# Substitutions in an antibody Fv modelled against Legionella RlpA

The target was the endolytic peptidoglycan transglycosylase RlpA from Legionella, possibly a single domain of the protein.

Target sequence: MRIAIKTMHCFVITGLLLSLTACMKTKHQAHEPASYKVRGKVYTPLRSAKGYKARGLATFYGKRFHHRKTSNGERYNMYSMTAAHPTLPFNTRLRVRNLKNGRTVVVRINDRGPFYSTRLIDLSYAAASRLGITSSSMVEIQALS

Starting Fv: VH: QVQLVQSGAEVKKPGSSVKVSCKASGGTLNDFPVSWVRQAPGQGLEWMGWIFAMLDFTNYAQKFQGRVIITADESSNTAYMELNSLKSEDTAVYYCAKEFLKEPDDDDDDDTEYDVIWGQGTMVTVSS VL: DIVLTQTPLSLPVSLGDQASISCRSSQSELDDYVYDWLHWYLQKPGQSPKLLIYKISNRASGVPDRFSGSGSGTDFTLKISRVEAEDLGVYFCSQDGYSDTLTFGAGTKLELK

The predicted pose of the binder on its target:
Amino acid sequence: MRIAIKTMHCFVITGLLLSLTACMKTKHQAHEPASYKVRGKVYTPLRSAKGYKARGLATFYGKRFHHRKTSNGERYNMYSMTAAHPTLPFNTRLRVRNLKNGRTVVVRINDRGPFYSTRLIDLSYAAASRLGITSSSMVEIQALS
Amino acid sequence: QVQLVQSGAEVKKPGSSVKVSCKASGGTLNDFPVSWVRQAPGQGLEWMGWIFAMLDFTNYAQKFQGRVIITADESSNTAYMELNSLKSEDTAVYYCAKEFLKEPDDDDDDDTEYDVIWGQGTMVTVSS
Amino acid sequence: DIVLTQTPLSLPVSLGDQASISCRSSQSELDDYVYDWLHWYLQKPGQSPKLLIYKISNRASGVPDRFSGSGSGTDFTLKISRVEAEDLGVYFCSQDGYSDTLTFGAGTKLELK
């Protein structure tokens, strides 16, 4: 029962939990409309990642983004196994396979992007390091749930 | 404040190798990338590559791929750049540079403060 | 690969003059990830480069307010409102690319007339 407290009731949060209102600050979720625009291009987040599989070019976040807020309200930590994708739901777990060398990792989507680009996904430094991606590489991404 | 001290000048013959060291004091080298940059006499600055020691992760400029090896030793707080198969065109001053990106306040996502500290440079002369 | 084009390559001045140095990037402004990481360095004779301006317009620690940076997209400018003798040397712009590759302009030598 302890963990369930932080579900959709944690804040309204209400009910028996108002007196617990020091409840853990829930990770800020971006309020995601059905679609959003970046520089005139419309992006529509998926309702589900189930069955998602795609191939495309991966790069990684530059060092300048370390500590900046991500789209889901976290801060980018270059040591964490995370990634940006324009439309996969936040917290989607992806298996990422580097098609050049066969290495794989699992990342969690916590950001939006890349935008206005031919790139499929932007990886954290840690994920890129484990995959052996020093500039860019073709990858296959596959949602795990 | 972090300071970077490089190894002394070297004179090398063509075909040999050189390994330049870059020792940090007043802070660690391994928590953010360290770049190597060279400057031929009377010329501009040319990036050679970087190392992120904490992740054991390196990236090299395409021009130097296969000839340069950048490493770091956390215990001595020292980065190294090794350049193999030296030619006269490799005569240059070689610099290490460490970038710093200050963490913002928890609630403020404005500009993070940024700085770069350079070593004093190491002259490498390649002559027959 | 980014190309940074600096103009002029040599800028003769008298002390007290205003100076202006241009840096043009081959990078398109459509990719926000790279374009605001444009920096300016000063290299005095016999010294290593020192950071003056980071991220287009921010002065590094200890840099006098007579130095200012501006620009957007592909066009960037460093200005010195009143040149002092200690400002003489070679100015480089730099820009980070994808995967934190680094590019420098060819330099602008600020020298006395």

The modelled site combined an aromatic and hydrophobic surface, including Phe60, Met78, Tyr79 and Tyr125, with a basic stretch running from Lys63 to Arg75. Numbering is sequential along each chain rather than by an antibody scheme. Binder residues carry VH or VL, and unlabelled residues belong to the target. Every structure here, and every gain, loss or tie, was computed rather than measured. The starting Fv served as the first lead.

## Valine in place of VH Phe52

This substitution was predicted to impair binding severely. In CDR-H2, the phenylalanine ring had rested against Met78, Tyr79 and Tyr125, and the mutant yielded no reliable pose. Valine's shorter reach may have left that patch poorly covered in this background.

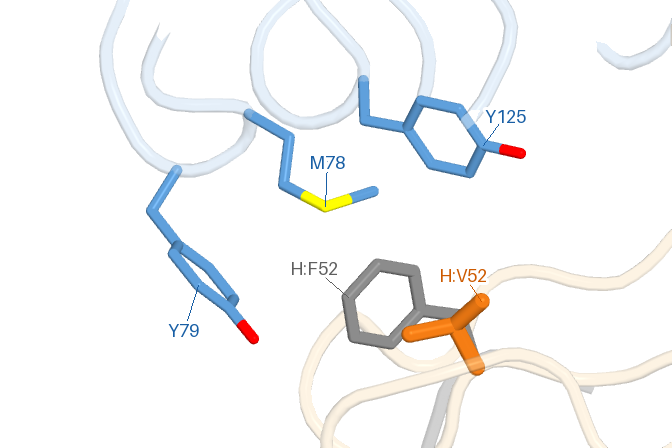
Valine in place of VH Phe52, overlaid on the lead's pose by Met78, Tyr79 and Tyr125, with the old side chain gray, the new one orange and target residues blue. Here and below, any dashes link polar atoms that lie close in one sampled model; a bond that most other predictions lack is treated as absent in the text.

## Glutamine in place of VH Pro104

The calculation disfavored glutamine at this CDR-H3 position. Proline had lain against His67 and Arg75, whereas the mutant could not be placed with confidence. Proline restricts the backbone, so its removal may have loosened the loop as well as costing those contacts.

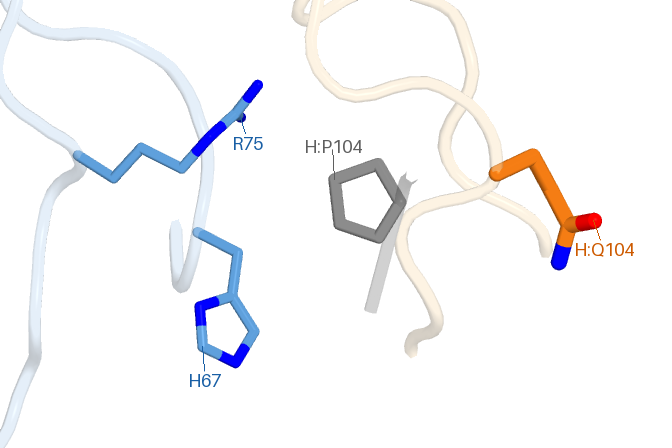
Glutamine in place of VH Pro104, with His67 and Arg75.

## VH Trp31, Leu59 and Glu108 with VL Tyr36

With tryptophan in place of VH Asp31, leucine for VH Asn59, glutamate for VH Asp108 and tyrosine for VL Asp36, the mutant came out far behind in the prediction. VH Asp31 had made a backbone hydrogen bond to Tyr79, and VH Asn59 had bonded to the backbone of Thr134, which a leucine side chain cannot do. VH Asp108 had only grazed Arg75, and VL Asp36 had no lasting contact. No dependable pose emerged, and the loss could not be traced to one substitution.

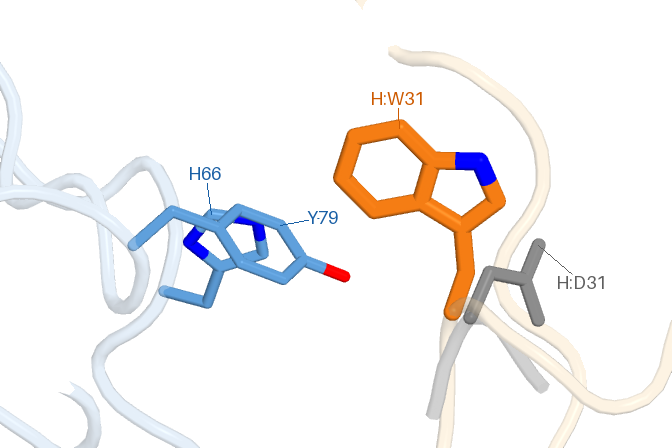
Tryptophan in place of VH Asp31, overlaid on the lead's pose near His66 and Tyr79.

## Glutamine in place of VH Phe32

Glutamine here was expected to reduce affinity sharply. The CDR-H1 phenylalanine had packed against Lys63, His66 and Met78, and a flexible amide was probably a poor replacement for its broad nonpolar face. The mutant's placement was uncertain.

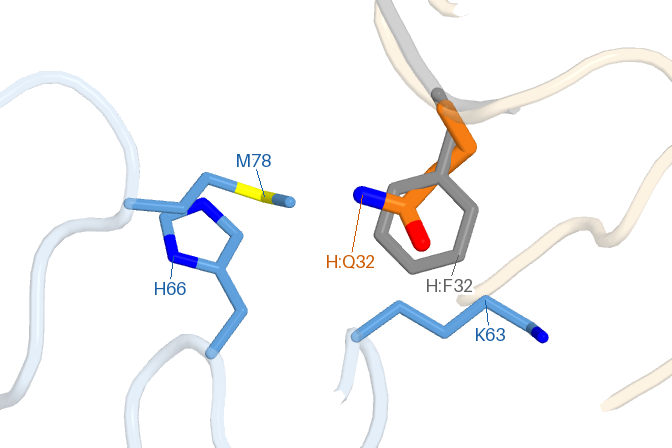
Glutamine in place of VH Phe32, overlaid on the lead's pose beside Lys63, His66 and Met78.

## VH Gly32 with VL Asp33, Thr36 and Val96

Glycine in place of VH Phe32, combined with aspartate for VL Tyr33, threonine for VL Asp36 and valine for VL Asp96, was strongly disfavored by the calculation. VL Tyr33 had contacted Phe65 and Arg119, VL Asp96 had just brushed Lys63, and VL Asp36 had no regular partner. Given the glutamine result, losing the VH Phe32 ring was a plausible cause, but the mutant gave no trustworthy pose and the other substitutions were not separated.

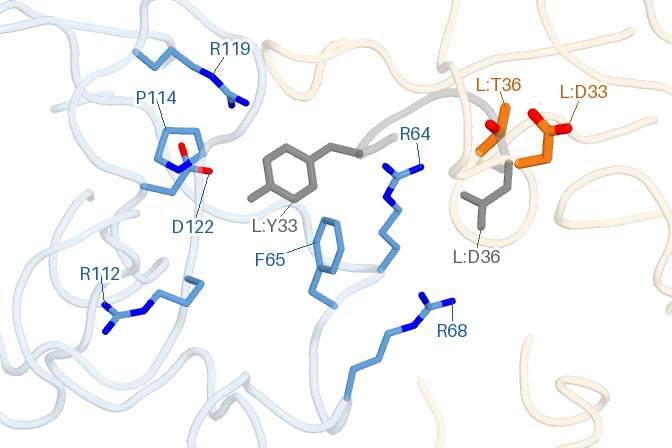
Aspartate and threonine in place of VL Tyr33 and VL Asp36, overlaid on the lead's pose near Arg64, Phe65, Arg68 and Arg119.

## Leucine in place of VH Phe57

The leucine mutant fell far behind in the prediction. This CDR-H2 ring had reached Phe60, Tyr125, Ala128, Ser129, Ile133 and Thr134, and without it no convincing pose was found. Since leucine is also hydrophobic, the ring's size and flat shape probably mattered.

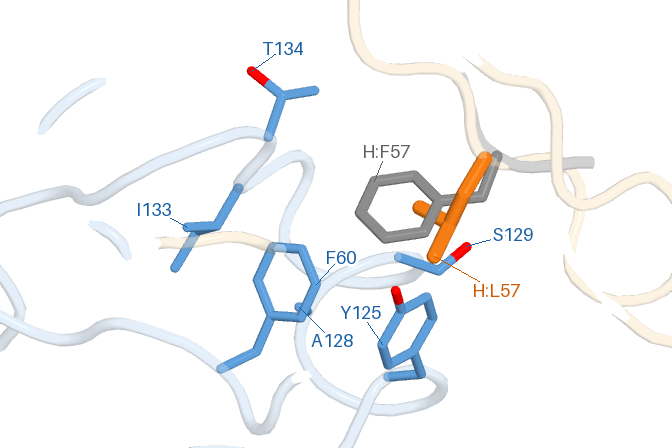
Leucine in place of VH Phe57, overlaid on the lead's pose among Phe60, Tyr125, Ala128, Ser129, Ile133 and Thr134.

## VH Thr59 and Thr104 with VL Asp33 and Glu36

Threonine in place of both VH Asn59 and VH Pro104, with aspartate for VL Tyr33 and glutamate for VL Asp36, was predicted to impair binding. The replaced residues had supplied the hydrogen bond to Thr134 and packing against His67, Arg75, Phe65 and Arg119. The new pose was unreliable. The result echoed the earlier loss of the proline without isolating it.

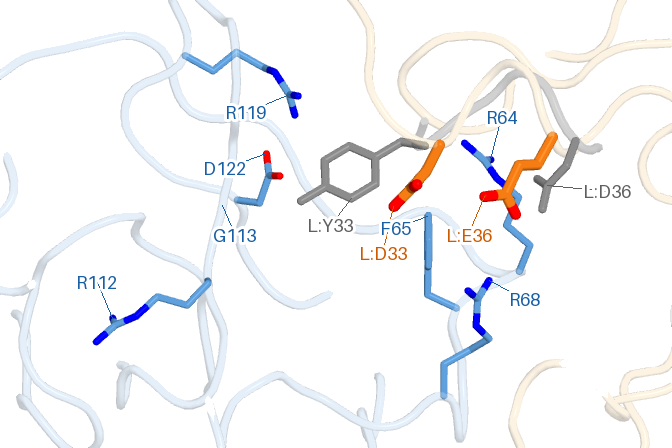
Aspartate and glutamate in place of VL Tyr33 and VL Asp36, near Arg64, Phe65, Arg68 and Arg119.

## VH Val52 and Arg54 with VL Asp33 and Val96

Valine in place of VH Phe52, arginine for VH Met54, aspartate for VL Tyr33 and valine for VL Asp96 were together expected to enhance affinity greatly. This mutant became the current lead, and all four were carried forward.

VL Asp33 traded the tyrosine's packing for a salt bridge to Arg68 and a backbone hydrogen bond to Arg64, a sensible match to that basic stretch. VL Val96 packed against Lys63, as did VL Trp37. VH Arg54 lay against Tyr79 as methionine had, while VH Val52 kept Met78 and Tyr125 but lost Tyr79. Elsewhere, VH Leu101 moved from Arg64 to His67, and VH Pro33 lost Lys63.

No single substitution could take the credit. VH Val52 had been strongly disfavored alone, and both VL substitutions had appeared in disfavored combinations, so their effects probably depended on the accompanying residues.

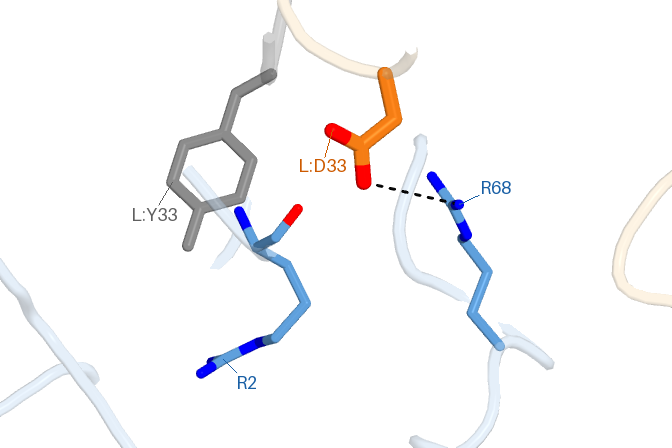
Aspartate in place of VL Tyr33 near Arg2 and Arg68, with the earlier binder overlaid on the mutant's pose.

## VH Ile32, Arg57, Pro103 and Leu104

The calculation heavily disfavored isoleucine in place of VH Phe32 together with arginine for VH Phe57, proline for VH Glu103 and leucine for VH Pro104. This removed both phenylalanine rings and changed two CDR-H3 residues that had touched His67, leaving no credible pose. Other single substitutions at VH positions 32, 57 and 104 had each been disfavored, so several losses may have accumulated.

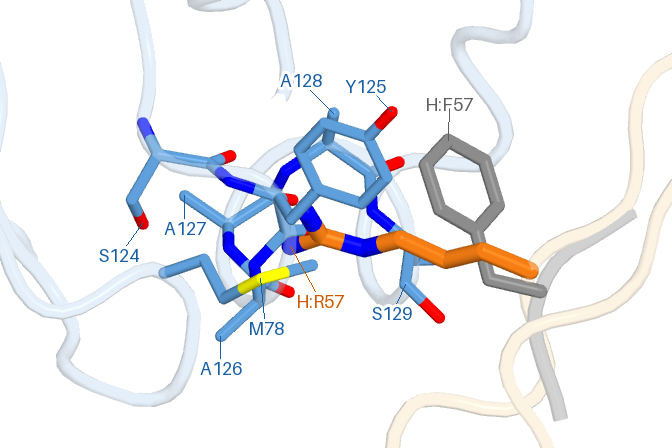
Arginine in place of VH Phe57, overlaid on the lead's pose near Met78, Tyr125, Ala128 and Ser129.

## Phenylalanine in place of VL Ser99

This CDR-L3 substitution was predicted to improve binding substantially, and it joined the current lead. Phenylalanine contacted Phe60 and Ser135 just as serine had, but its ring presumably covered them more fully. VH Asp31 gained packing against Tyr79 and VH Pro33 regained Lys63, while VH Phe57 lost Ala128 and VH Asp108 lost a salt bridge to Lys69.

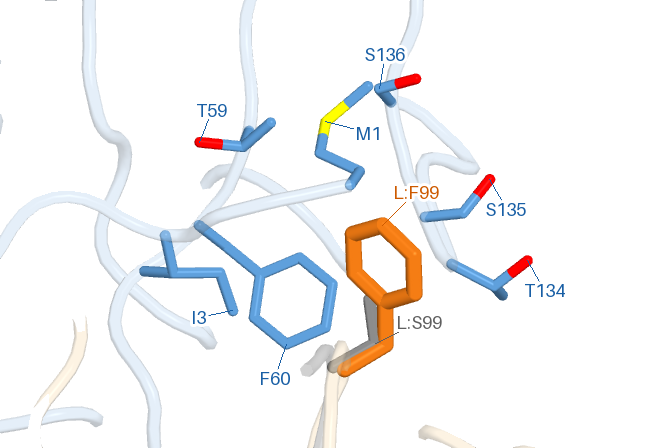
Phenylalanine in place of VL Ser99, with target residues including Phe60, Thr134 and Ser135.

## Aspartate in place of VL Tyr35

Predicted affinity was essentially unchanged. Both side chains only skimmed Arg64 from CDR-L1, so the added charge apparently found no close partner. The current lead was kept.

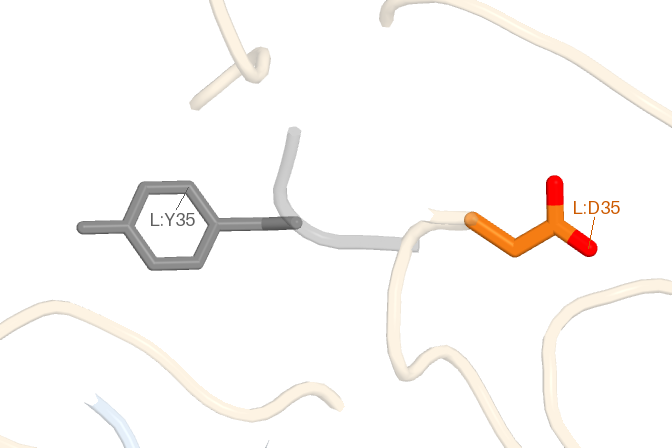
Aspartate in place of VL Tyr35, with the earlier binder overlaid on the mutant's pose and no target residue near enough to draw.

## VH Trp32, Tyr52, Arg104 and Glu110

A mutant with tryptophan in place of VH Phe32, tyrosine for VH Val52, arginine for VH Pro104 and glutamate for VH Asp110 was expected to lose a great deal of affinity. The pose shifted. Tryptophan retained only Lys63, giving up His66, Met78 and a backbone hydrogen bond to Tyr79, while tyrosine kept the valine's partners. Neither VH Arg104 nor VH Glu110 held a stable contact, whereas VH Asp110 had engaged Arg68, the Lys69 backbone and, through a salt bridge, Arg75. Neighboring residues also lost packing. Extra bulk and a positive charge near Arg75 may both have contributed.

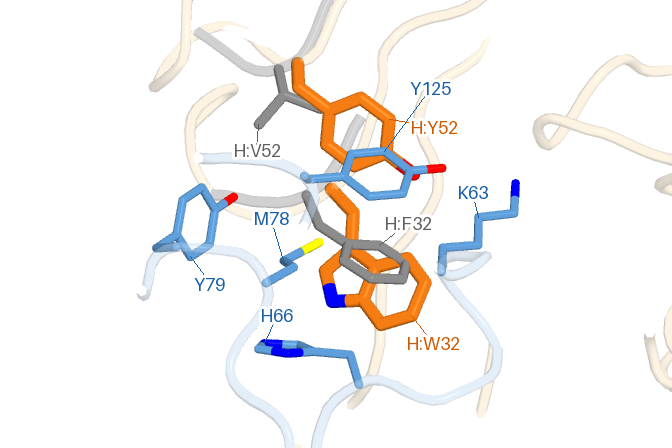
Tryptophan and tyrosine in place of VH Phe32 and VH Val52, with Lys63, His66, Met78, Tyr79 and Tyr125.

## Leucine in place of VH Glu103

Leucine came out level with the current lead in the prediction and was not retained. It packed against His67 as glutamate had, suggesting that this contact did not need a charge. VL Phe99 gained the target's Thr59, while VH Leu101 lost His67 and VH Asp106 lost its backbone hydrogen bond to Arg75.

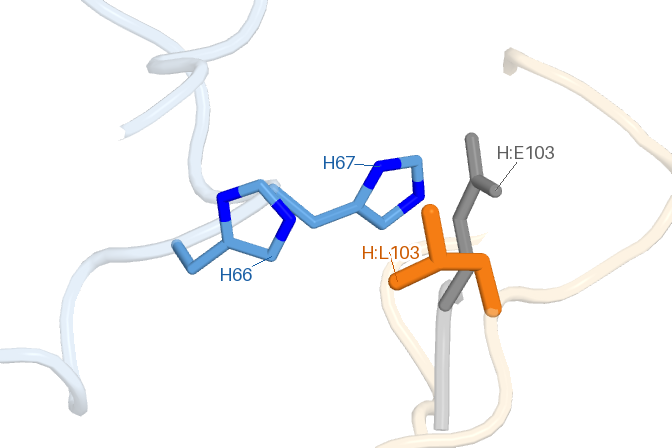
Leucine in place of VH Glu103, beside His66 and His67.

## Histidine in place of VH Pro33

The calculation favored histidine at this CDR-H1 position, and the mutant became the current lead. In the preceding lead, proline had touched only Lys63. Histidine preserved that contact and both packed against and hydrogen-bonded to Tyr125, while VH Val52 gained Tyr79. A ring with polar nitrogens suits a tyrosine partner, which probably explained the gain.

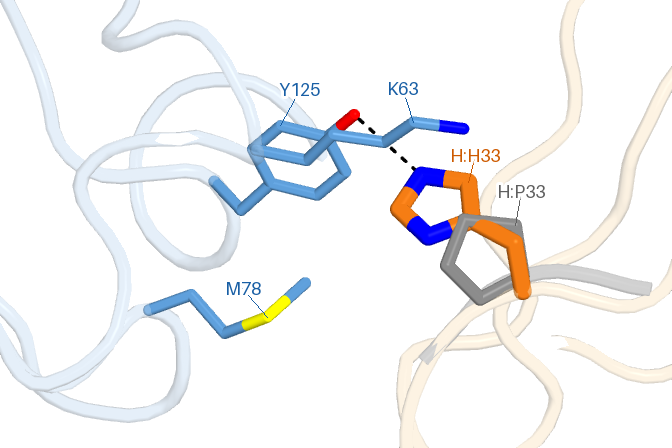
Histidine in place of VH Pro33, with Lys63, Met78 and Tyr125.

## Aspartate in place of VL Tyr35, alongside VH His33

On the updated lead, this substitution was again predicted to be neutral and was not kept. Tyrosine had no persistent contact, and aspartate only grazed Arg64, consistent with a peripheral position. VL Val34 picked up Phe65 as VH Val52 lost Tyr79.

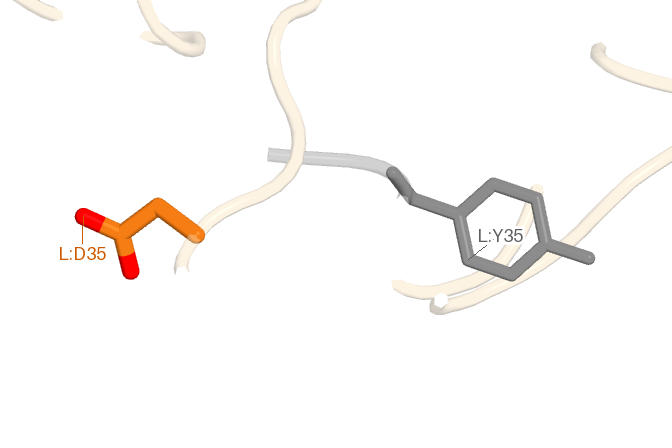
Aspartate in place of VL Tyr35, with the VH His33 lead overlaid on the mutant's pose and no target residue in drawing range.

## Glycine in place of VL Val34

The calculation showed no real preference, so the current lead stood. Valine had made only glancing contact with Arg64 and glycine made no steady one, so there was probably little to lose.

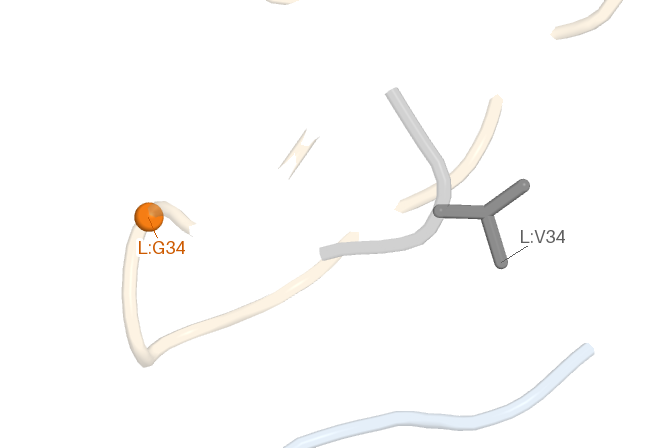
Glycine in place of VL Val34, with the earlier binder overlaid on the mutant's pose and no target residue close enough to show.

## Glutamate in place of VL Asp100

This CDR-L3 substitution was expected to reduce affinity. Glutamate kept Gly62 and the hydrogen bond to the Lys63 backbone, and reached Phe60, but lost aspartate's packing against Lys63 and its hydrogen bond to Tyr125. VH Val52 lost Tyr79, and VH Leu101 lost His66 and His67. New salt bridges from VH Asp110 to Arg68 and VL Asp33 to Arg119 did not compensate. The extra methylene probably misplaced a carboxylate that had fitted closely.

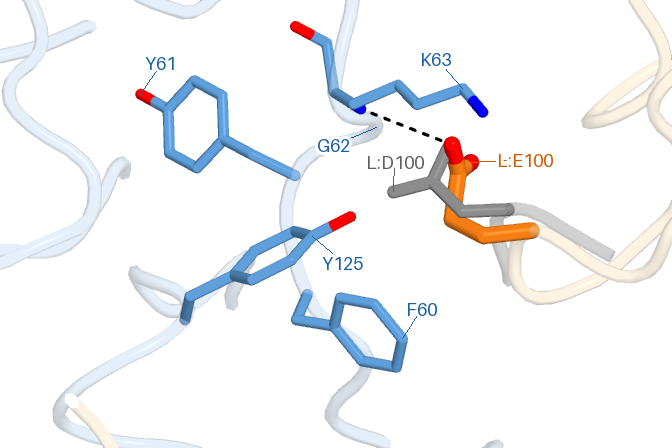
Glutamate in place of VL Asp100, with Phe60, Tyr61, Gly62, Lys63 and Tyr125.

## The final design

The best design overall carried VH His33, Val52 and Arg54 with VL Asp33, Val96 and Phe99. It came out far ahead of the starting Fv in the prediction, with a confidently modelled interface.

Final Fv: VH: QVQLVQSGAEVKKPGSSVKVSCKASGGTLNDFHVSWVRQAPGQGLEWMGWIVARLDFTNYAQKFQGRVIITADESSNTAYMELNSLKSEDTAVYYCAKEFLKEPDDDDDDDTEYDVIWGQGTMVTVSS VL: DIVLTQTPLSLPVSLGDQASISCRSSQSELDDDVYDWLHWYLQKPGQSPKLLIYKISNRASGVPDRFSGSGSGTDFTLKISRVEAEDLGVYFCSQVGYFDTLTFGAGTKLELK

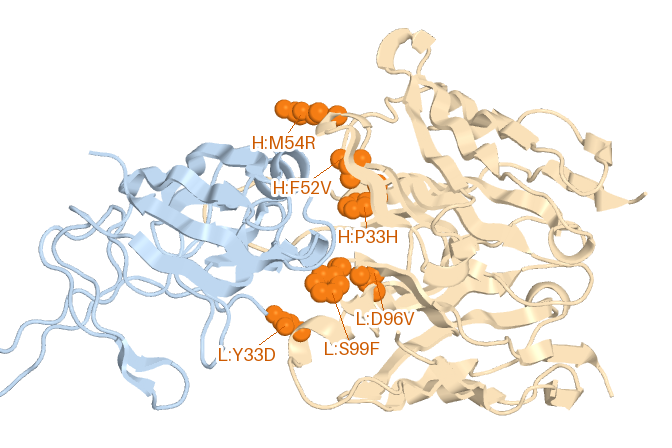
The final complex, with the target pale blue, the binder pale orange and side chains that differ from the start as orange spheres.

## What the predictions favor against RlpA

The predictions favored rings on the hydrophobic surface: VH Phe32 against Lys63, His66 and Met78, VH Phe57 between Phe60 and Tyr125, and VL Phe99 against Phe60 and Ser135. Tyr125 was best served by precisely placed hydrogen bonds from VH His33 and the short carboxylate of VL Asp100. Against His67 and Arg75, proline was preferred at VH position 104.

Acidic residues met the basic stretch in the final model, with VH Glu99 pairing with Lys63 and VL Asp31 and Asp33 with Arg64. VL Asp33, VL Val96, VH Val52 and VH Arg54 were supported only as a set and are best kept together.

The calculations argued against replacing VH Phe32, Phe57 or Pro104, lengthening VL Asp100, or introducing VH Val52 alone. The single substitutions tried at VH position 103 and VL positions 34 and 35 made little predicted difference, and added negative charge at the rim brought no benefit without a close partner.